User: The target is a SnoaL 3 domain protein of the NTF2 superfamily, from a Pseudomonadota bacterium, and the binder is a nanobody.

Target sequence: MRITTLILTAALSQSLLAAAPSSPEKQVSEVLDSFHKSASQAQLEPYFSHFAKDGVFIGTDVTERWTVEEFRAYVAPHFSKGKGWTYIPKDRHIAFNSNSTVAWFDENLENPKYGTARGTGVLNLQNSEWKISQYHLAFPIPNDLAGSFTDIIKSFEAKTKSLPKASR

Starting nanobody: DVQLVESGGGVVQPGGSLRLSCVASGYSVKSYDYGWYRQAPGKEREKVAHISVRGVTNYADSAKGRFTISRDESKNTVYLQMNSLRPEDTAAYYCRAFTILVPDDYWGQGTLVTVSS

Where does the nanobody sit?

Reply: Its CDR3 lies against an aromatic patch that includes target Phe57, Phe71, Tyr74, Trp85, Tyr114 and Phe139. CDR1 meets target His78 and Lys81, and CDR2 reaches target Glu70. Every structure and binding effect here is computed, not measured. Numbering runs sequentially along each chain and follows no antibody scheme.

User: Does Tyr32Asn make the nanobody less effective at binding?

Reply: Yes, it is predicted to be less effective. In CDR1, Tyr32 rests against target His78, and with asparagine the candidate has no reliable placement. The small amide probably cannot replace the ring's broad surface. The starting design remains the reference, meaning the best so far.

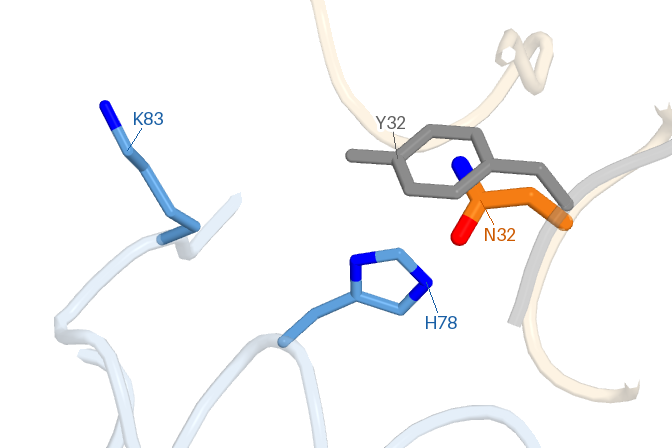
Tyr32Asn beside target His78 and Lys83, with the old side chain gray, the new one orange and target residues blue. The close-ups each come from a single predicted structure, whose polar contacts are dashed; the discussion ignores those that don't recur across predictions.

User: Verdict on Thr57Ile?

Reply: Highly beneficial, by prediction. In CDR2, Thr57 has no steady contact, whereas Ile57 forms a backbone-to-backbone hydrogen bond with target Lys161. Binder Val56 also gains contact with target Thr63, and binder Asn58 meets target Lys159 and bonds to the backbone of Phe156. Isoleucine favors extended backbones, which may help these stretches pair. This candidate becomes the reference.

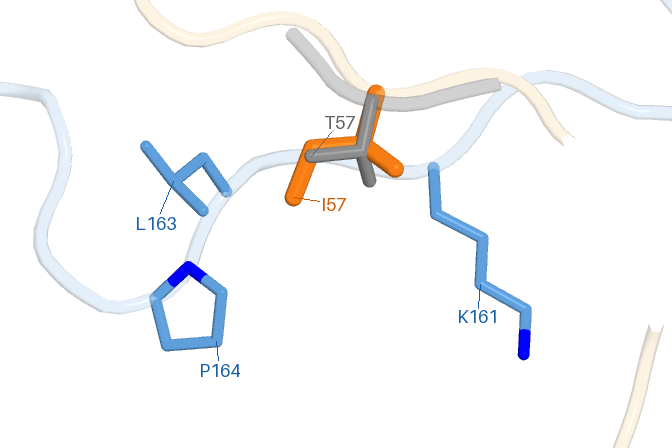
Thr57Ile near target Lys161, Leu163 and Pro164, with the old binder laid onto the new pose.

User: How does Gly26Phe compare with the reference in affinity?

Reply: It is predicted to fall far short. The backbone of Gly26, in CDR1, hydrogen-bonds to target Lys81, and no convincing complex emerges with phenylalanine. The loop may need glycine's flexibility or lack room for a ring.

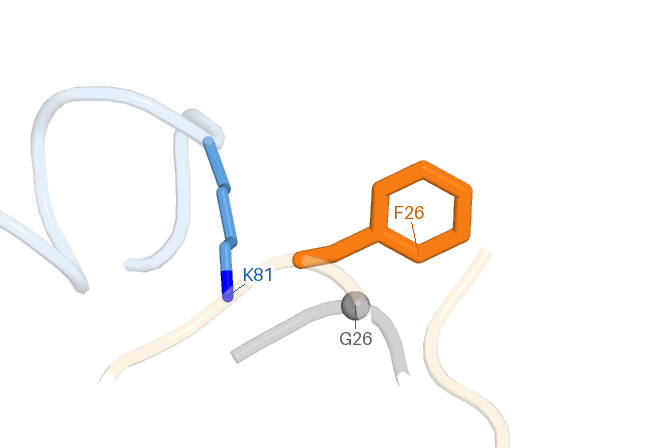
Gly26Phe beside target Lys81.

User: Describe how Ile57Asp binds compared with the reference.

Reply: It is expected to bind more weakly. The backbone bond to target Lys161 disappears, and aspartate only grazes target Thr160, Lys165 and Ser167. Binder Arg54 loses its hold on target Thr63 and Glu64, binder Asn58 loses its bond to target Phe156, and binder Asp33 comes near the like-charged target Glu64. Aspartate seems to support the CDR2 pairing less well than isoleucine.

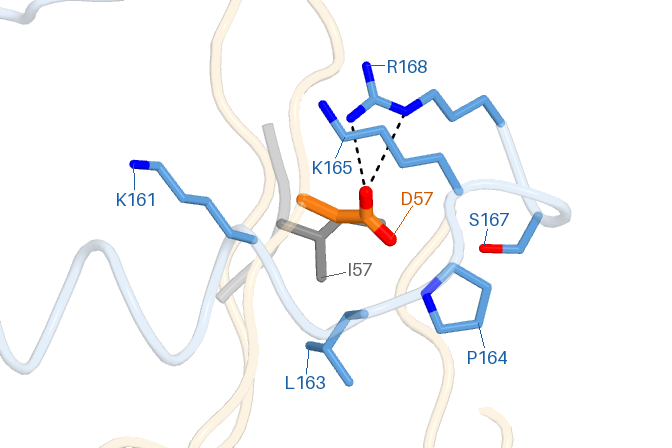
Ile57Asp with target Lys161, Leu163, Lys165 and Ser167.

User: Predict which way Leu101Asp shifts affinity.

Reply: Downward; predicted affinity drops sharply. Leu101, in CDR3, nestles among target Phe57, Phe71 and Trp85, and the aspartate candidate finds no dependable position. Burying a charge among those rings would likely cost it its water with little in return.

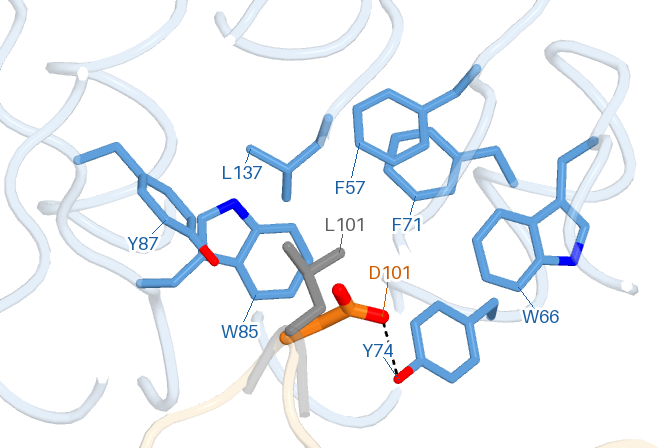
Leu101Asp among target Phe57, Phe71, Tyr74 and Trp85.

User: Does Asp104Tyr make the nanobody less effective at binding?

Reply: Yes, far less effective in the prediction. Asp104, in CDR3, forms a salt bridge with target Lys83, while the tyrosine candidate cannot be placed with confidence. Both lost charge and added bulk could contribute.

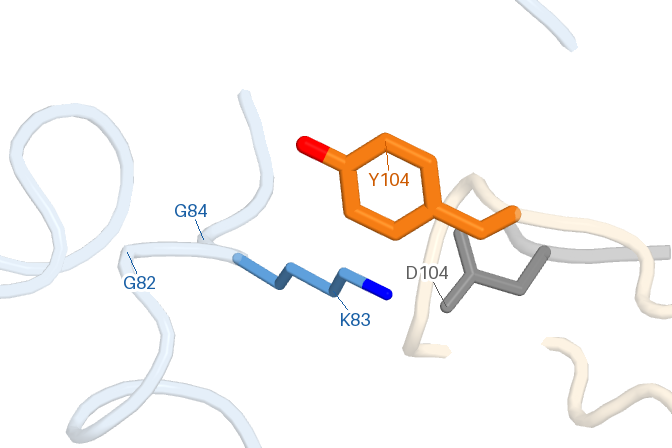
Asp104Tyr beside target Gly82, Lys83 and Gly84.

User: Verdict on Val56Tyr?

Reply: Beneficial, as modelled. Valine at this CDR2 position touches only target Thr63. Tyrosine keeps that contact and also reaches target Thr160 and Ser162, so its longer side chain plausibly bridges two parts of the site. Although binder Asp61 stops packing against target Lys159, this candidate becomes the reference, carrying Val56Tyr + Thr57Ile.

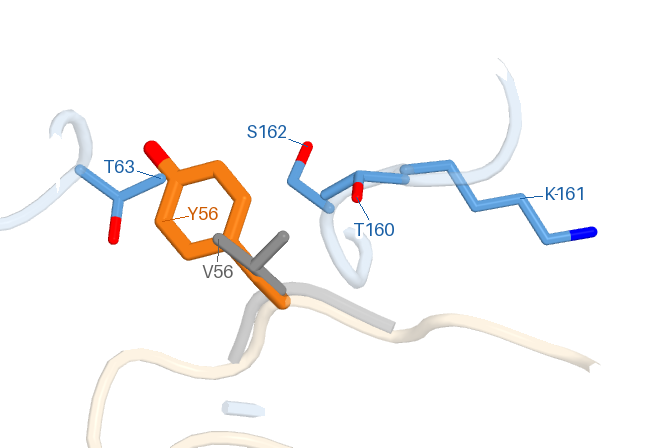
Val56Tyr with target Thr63, Thr160, Lys161 and Ser162.

User: How does Arg54Lys compare with the reference?

Reply: Its predicted affinity falls short. Arg54, in CDR2, forms a salt bridge with target Glu70, lies against Glu64 and Trp66, and hydrogen-bonds to the backbones of Thr63 and Arg65. Lysine keeps the Glu70, Trp66 and Arg65 contacts but loses the others. A new backbone bond to target Lys165 and a salt bridge from binder Asp1 to target Lys83 do not make up the difference. Arginine's branched head probably matters beyond its charge.

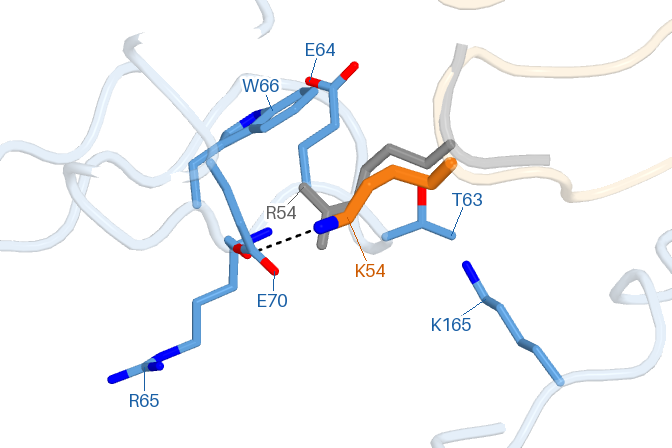
Arg54Lys with target Thr63, Arg65, Trp66, Glu70 and Lys165.

User: Describe how Ile100Thr binds compared with the reference.

Reply: It is predicted to bind much more weakly. Either residue at this CDR3 position sits against target Tyr114 and Phe139 and bonds to Tyr114 through its backbone. Elsewhere, binder Gly55 loses its backbone bond with target Leu163. The local contacts do not explain so large a drop, though a smaller, polar side chain may suit the rings poorly.

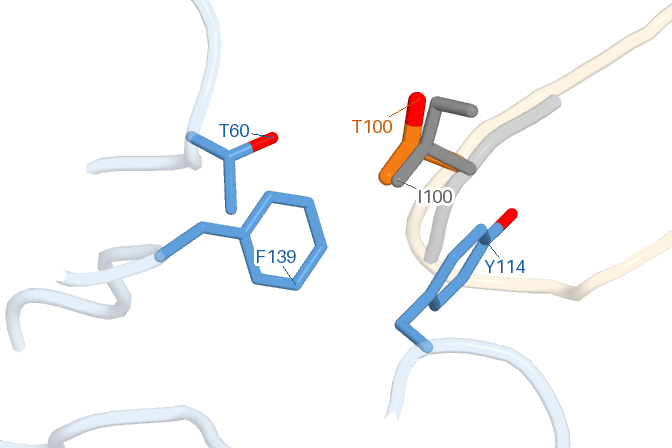
Ile100Thr beside target Thr60, Tyr114 and Phe139.

User: Predict which way Thr99Arg shifts affinity.

Reply: Downward, with a large drop expected. Thr99, in CDR3, both touches and hydrogen-bonds to target Tyr74. With arginine the binding arrangement is uncertain, perhaps because a long, charged chain cannot fit where a short hydroxyl group does.

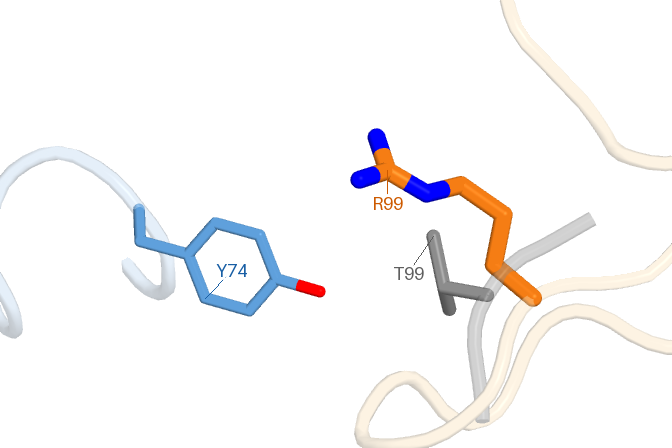
Thr99Arg beside target Tyr74.

User: Does Asp104Asn make the nanobody less effective at binding?

Reply: Yes, less effective, as computed. The salt bridge is gone, and asparagine merely brushes target His78, Lys83 and Lys113. Binder Tyr106 loses its hydrogen bond to target Lys83, which now pairs with binder Asp1. Binder Tyr56 and Thr99 also lose packing against target Thr160 and Tyr74, respectively. Since asparagine is close to aspartate in size, charge is probably what counts here.

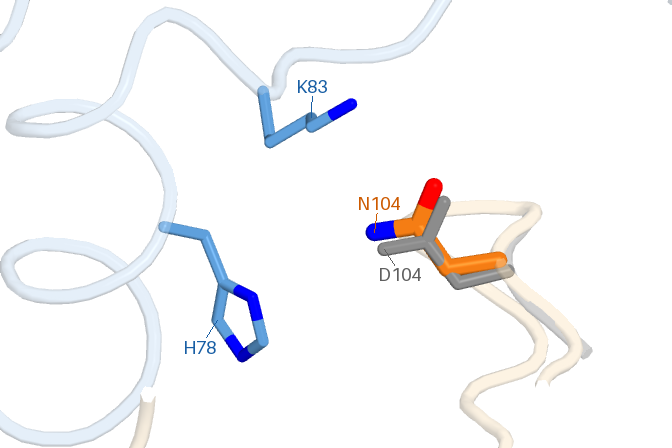
Asp104Asn beside target His78 and Lys83.

User: Verdict on Tyr59Ala?

Reply: About neutral, by prediction. Tyrosine and alanine at this CDR2 position both only skim target Lys159, so the ring appears to add little. Binder Asp1 gains a salt bridge to target Lys83 and binder Asp61 packs against target Lys159, without a clear benefit. The reference keeps Tyr59.

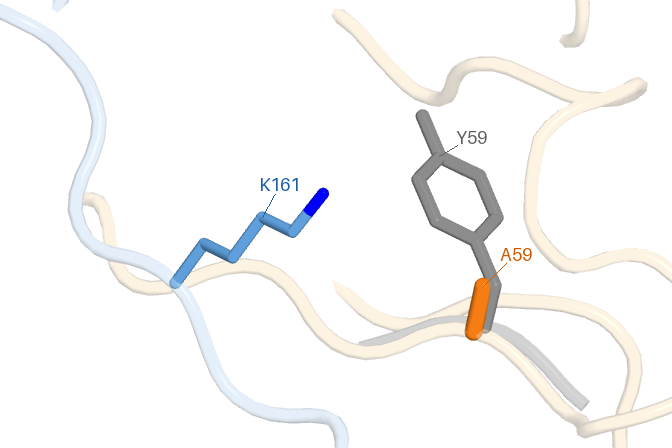
Tyr59Ala near target Lys161.

User: How does Arg54Tyr compare with the reference?

Reply: It falls far short in predicted affinity, and no trustworthy complex emerges. Tyrosine cannot form arginine's salt bridge with target Glu70 and is unlikely to reproduce its bonds to the target backbone. That fits the smaller loss with lysine, which keeps the charge.

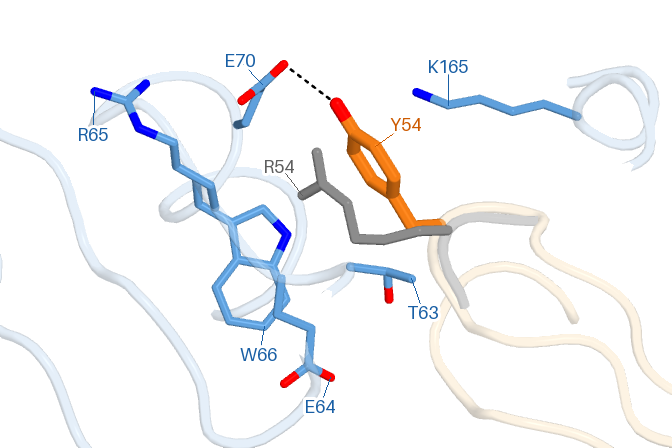
Arg54Tyr with target Thr63, Glu64, Arg65, Trp66 and Glu70.

User: Describe how Tyr27Phe binds compared with the reference.

Reply: It is modelled as binding much more weakly. Tyr27, in CDR1, leans on target His78 and Lys81, while phenylalanine scarcely reaches Lys81. Binder Ser31 now packs against target His78, and binder Leu101 replaces Thr99 in packing against target Tyr74. The hydroxyl may help position the ring, but it shows no hydrogen bond to the target, so the size of the loss is not fully explained.

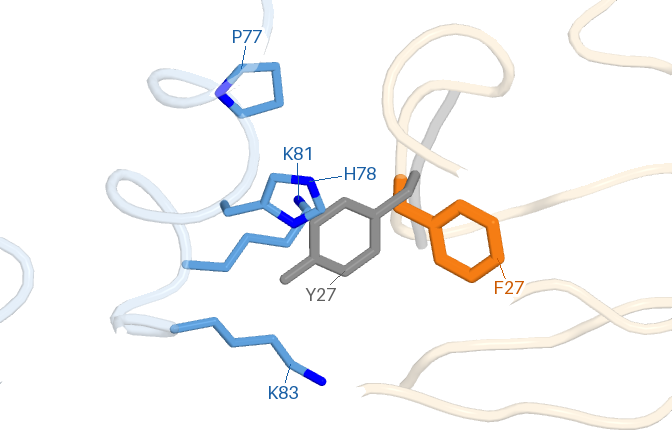
Tyr27Phe with target Pro77, His78, Lys81 and Lys83.

User: Predict which way Ile100Leu shifts affinity.

Reply: Downward; affinity is expected to drop. Leucine keeps the contacts with target Tyr114 and Phe139, including the backbone bond, but neighboring binder Thr99 stops packing against target Tyr74. Taken with the larger loss for threonine, this suggests that the position needs hydrophobic bulk first and isoleucine's shape second.

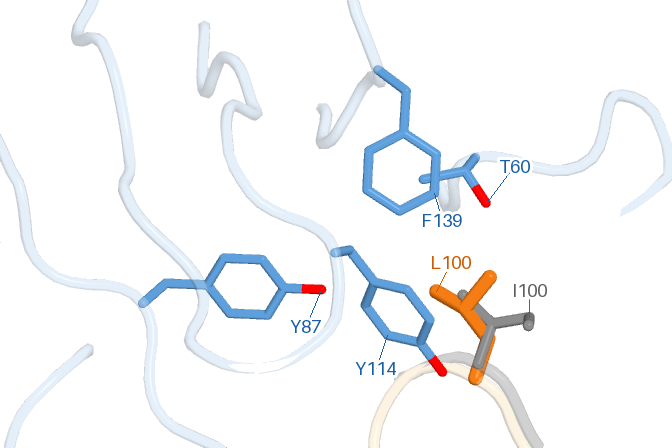
Ile100Leu with target Thr60, Tyr87, Tyr114 and Phe139.

User: Does Tyr56Leu make the nanobody less effective at binding?

Reply: Yes, it is predicted to be far less effective. Leucine still meets target Thr63 and Thr160 but misses Ser162, while binder Arg54 gains packing against target Thr63. Both valine and leucine trail tyrosine, which points to its reach, flat ring or hydroxyl, though these swaps cannot separate them.

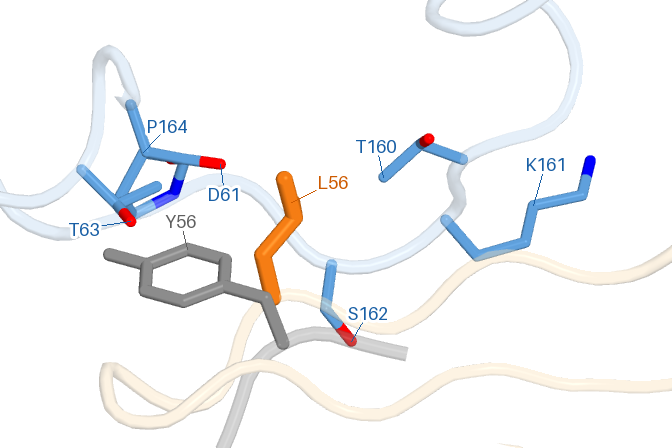
Tyr56Leu with target Thr63, Thr160 and Ser162.

User: Verdict on Arg54Pro?

Reply: Highly detrimental, as computed. Proline keeps contact with target Trp66 and gains a backbone bond to Lys165, but gives up Thr63, Glu64, Arg65 and the Glu70 salt bridge. Binder Gly55 loses its bond with target Leu163, and binder Tyr56 moves from target Thr160 and Ser162 to Lys165. Binder Lys47 meets target Phe156, and binder Asp33 nears the like-charged target Glu64. Besides removing the charge, the rigid ring probably reshapes CDR2.

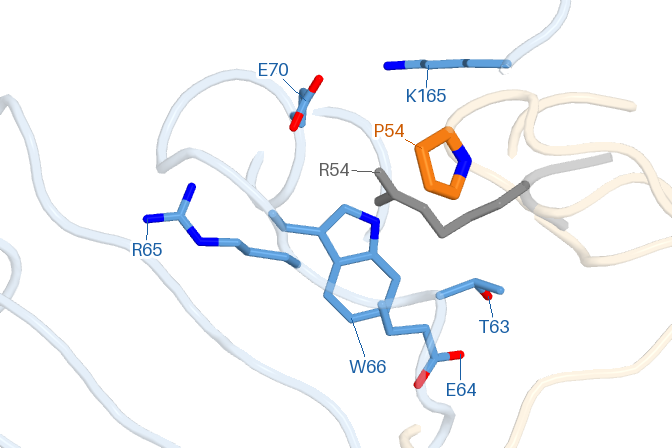
Arg54Pro with target Thr63, Glu64, Trp66, Glu70 and Lys165.

User: Which design is best overall?

Reply: Val56Tyr + Thr57Ile, which is predicted to bind far better than the start, with moderate confidence in its modelled interface.

Final nanobody: DVQLVESGGGVVQPGGSLRLSCVASGYSVKSYDYGWYRQAPGKEREKVAHISVRGYINYADSAKGRFTISRDESKNTVYLQMNSLRPEDTAAYYCRAFTILVPDDYWGQGTLVTVSS

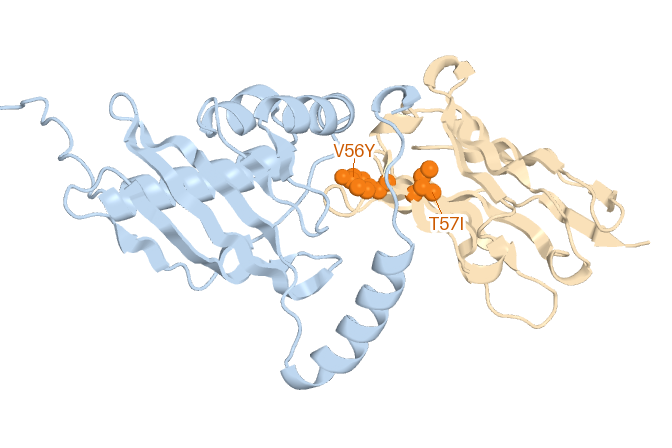
The whole final complex, with the target pale blue, the binder pale orange and the Val56Tyr + Thr57Ile side chains as orange spheres.

User: What does this target want from a binder?

Reply: The predictions favor a hydrophobic CDR3 center, with Leu101 against target Phe57, Phe71 and Trp85, and Ile100 against target Tyr114 and Phe139. On either side they favor the small, polar Thr99 for target Tyr74 and the negative Asp104 for target Lys83. In CDR1, they favor keeping Gly26, Tyr27 and Tyr32 along target His78 and Lys81.

Both predicted gains lie in CDR2, where Tyr56 spans target Thr63, Thr160 and Ser162, and Ile57 pairs its backbone with target Lys161. Beside them, binder Arg54 supplies a positive charge for target Glu70 and hydrogen bonds to the target backbone. Binder position 59 tolerates alanine.

The predictions argue against aspartate at binder positions 57 and 101, bulky replacements at 26 and 99, and removing the charge at 54 or 104. Even conservative swaps at 27, 54 and 100 lower predicted affinity, so the exact side chain appears to matter as well as its chemical class.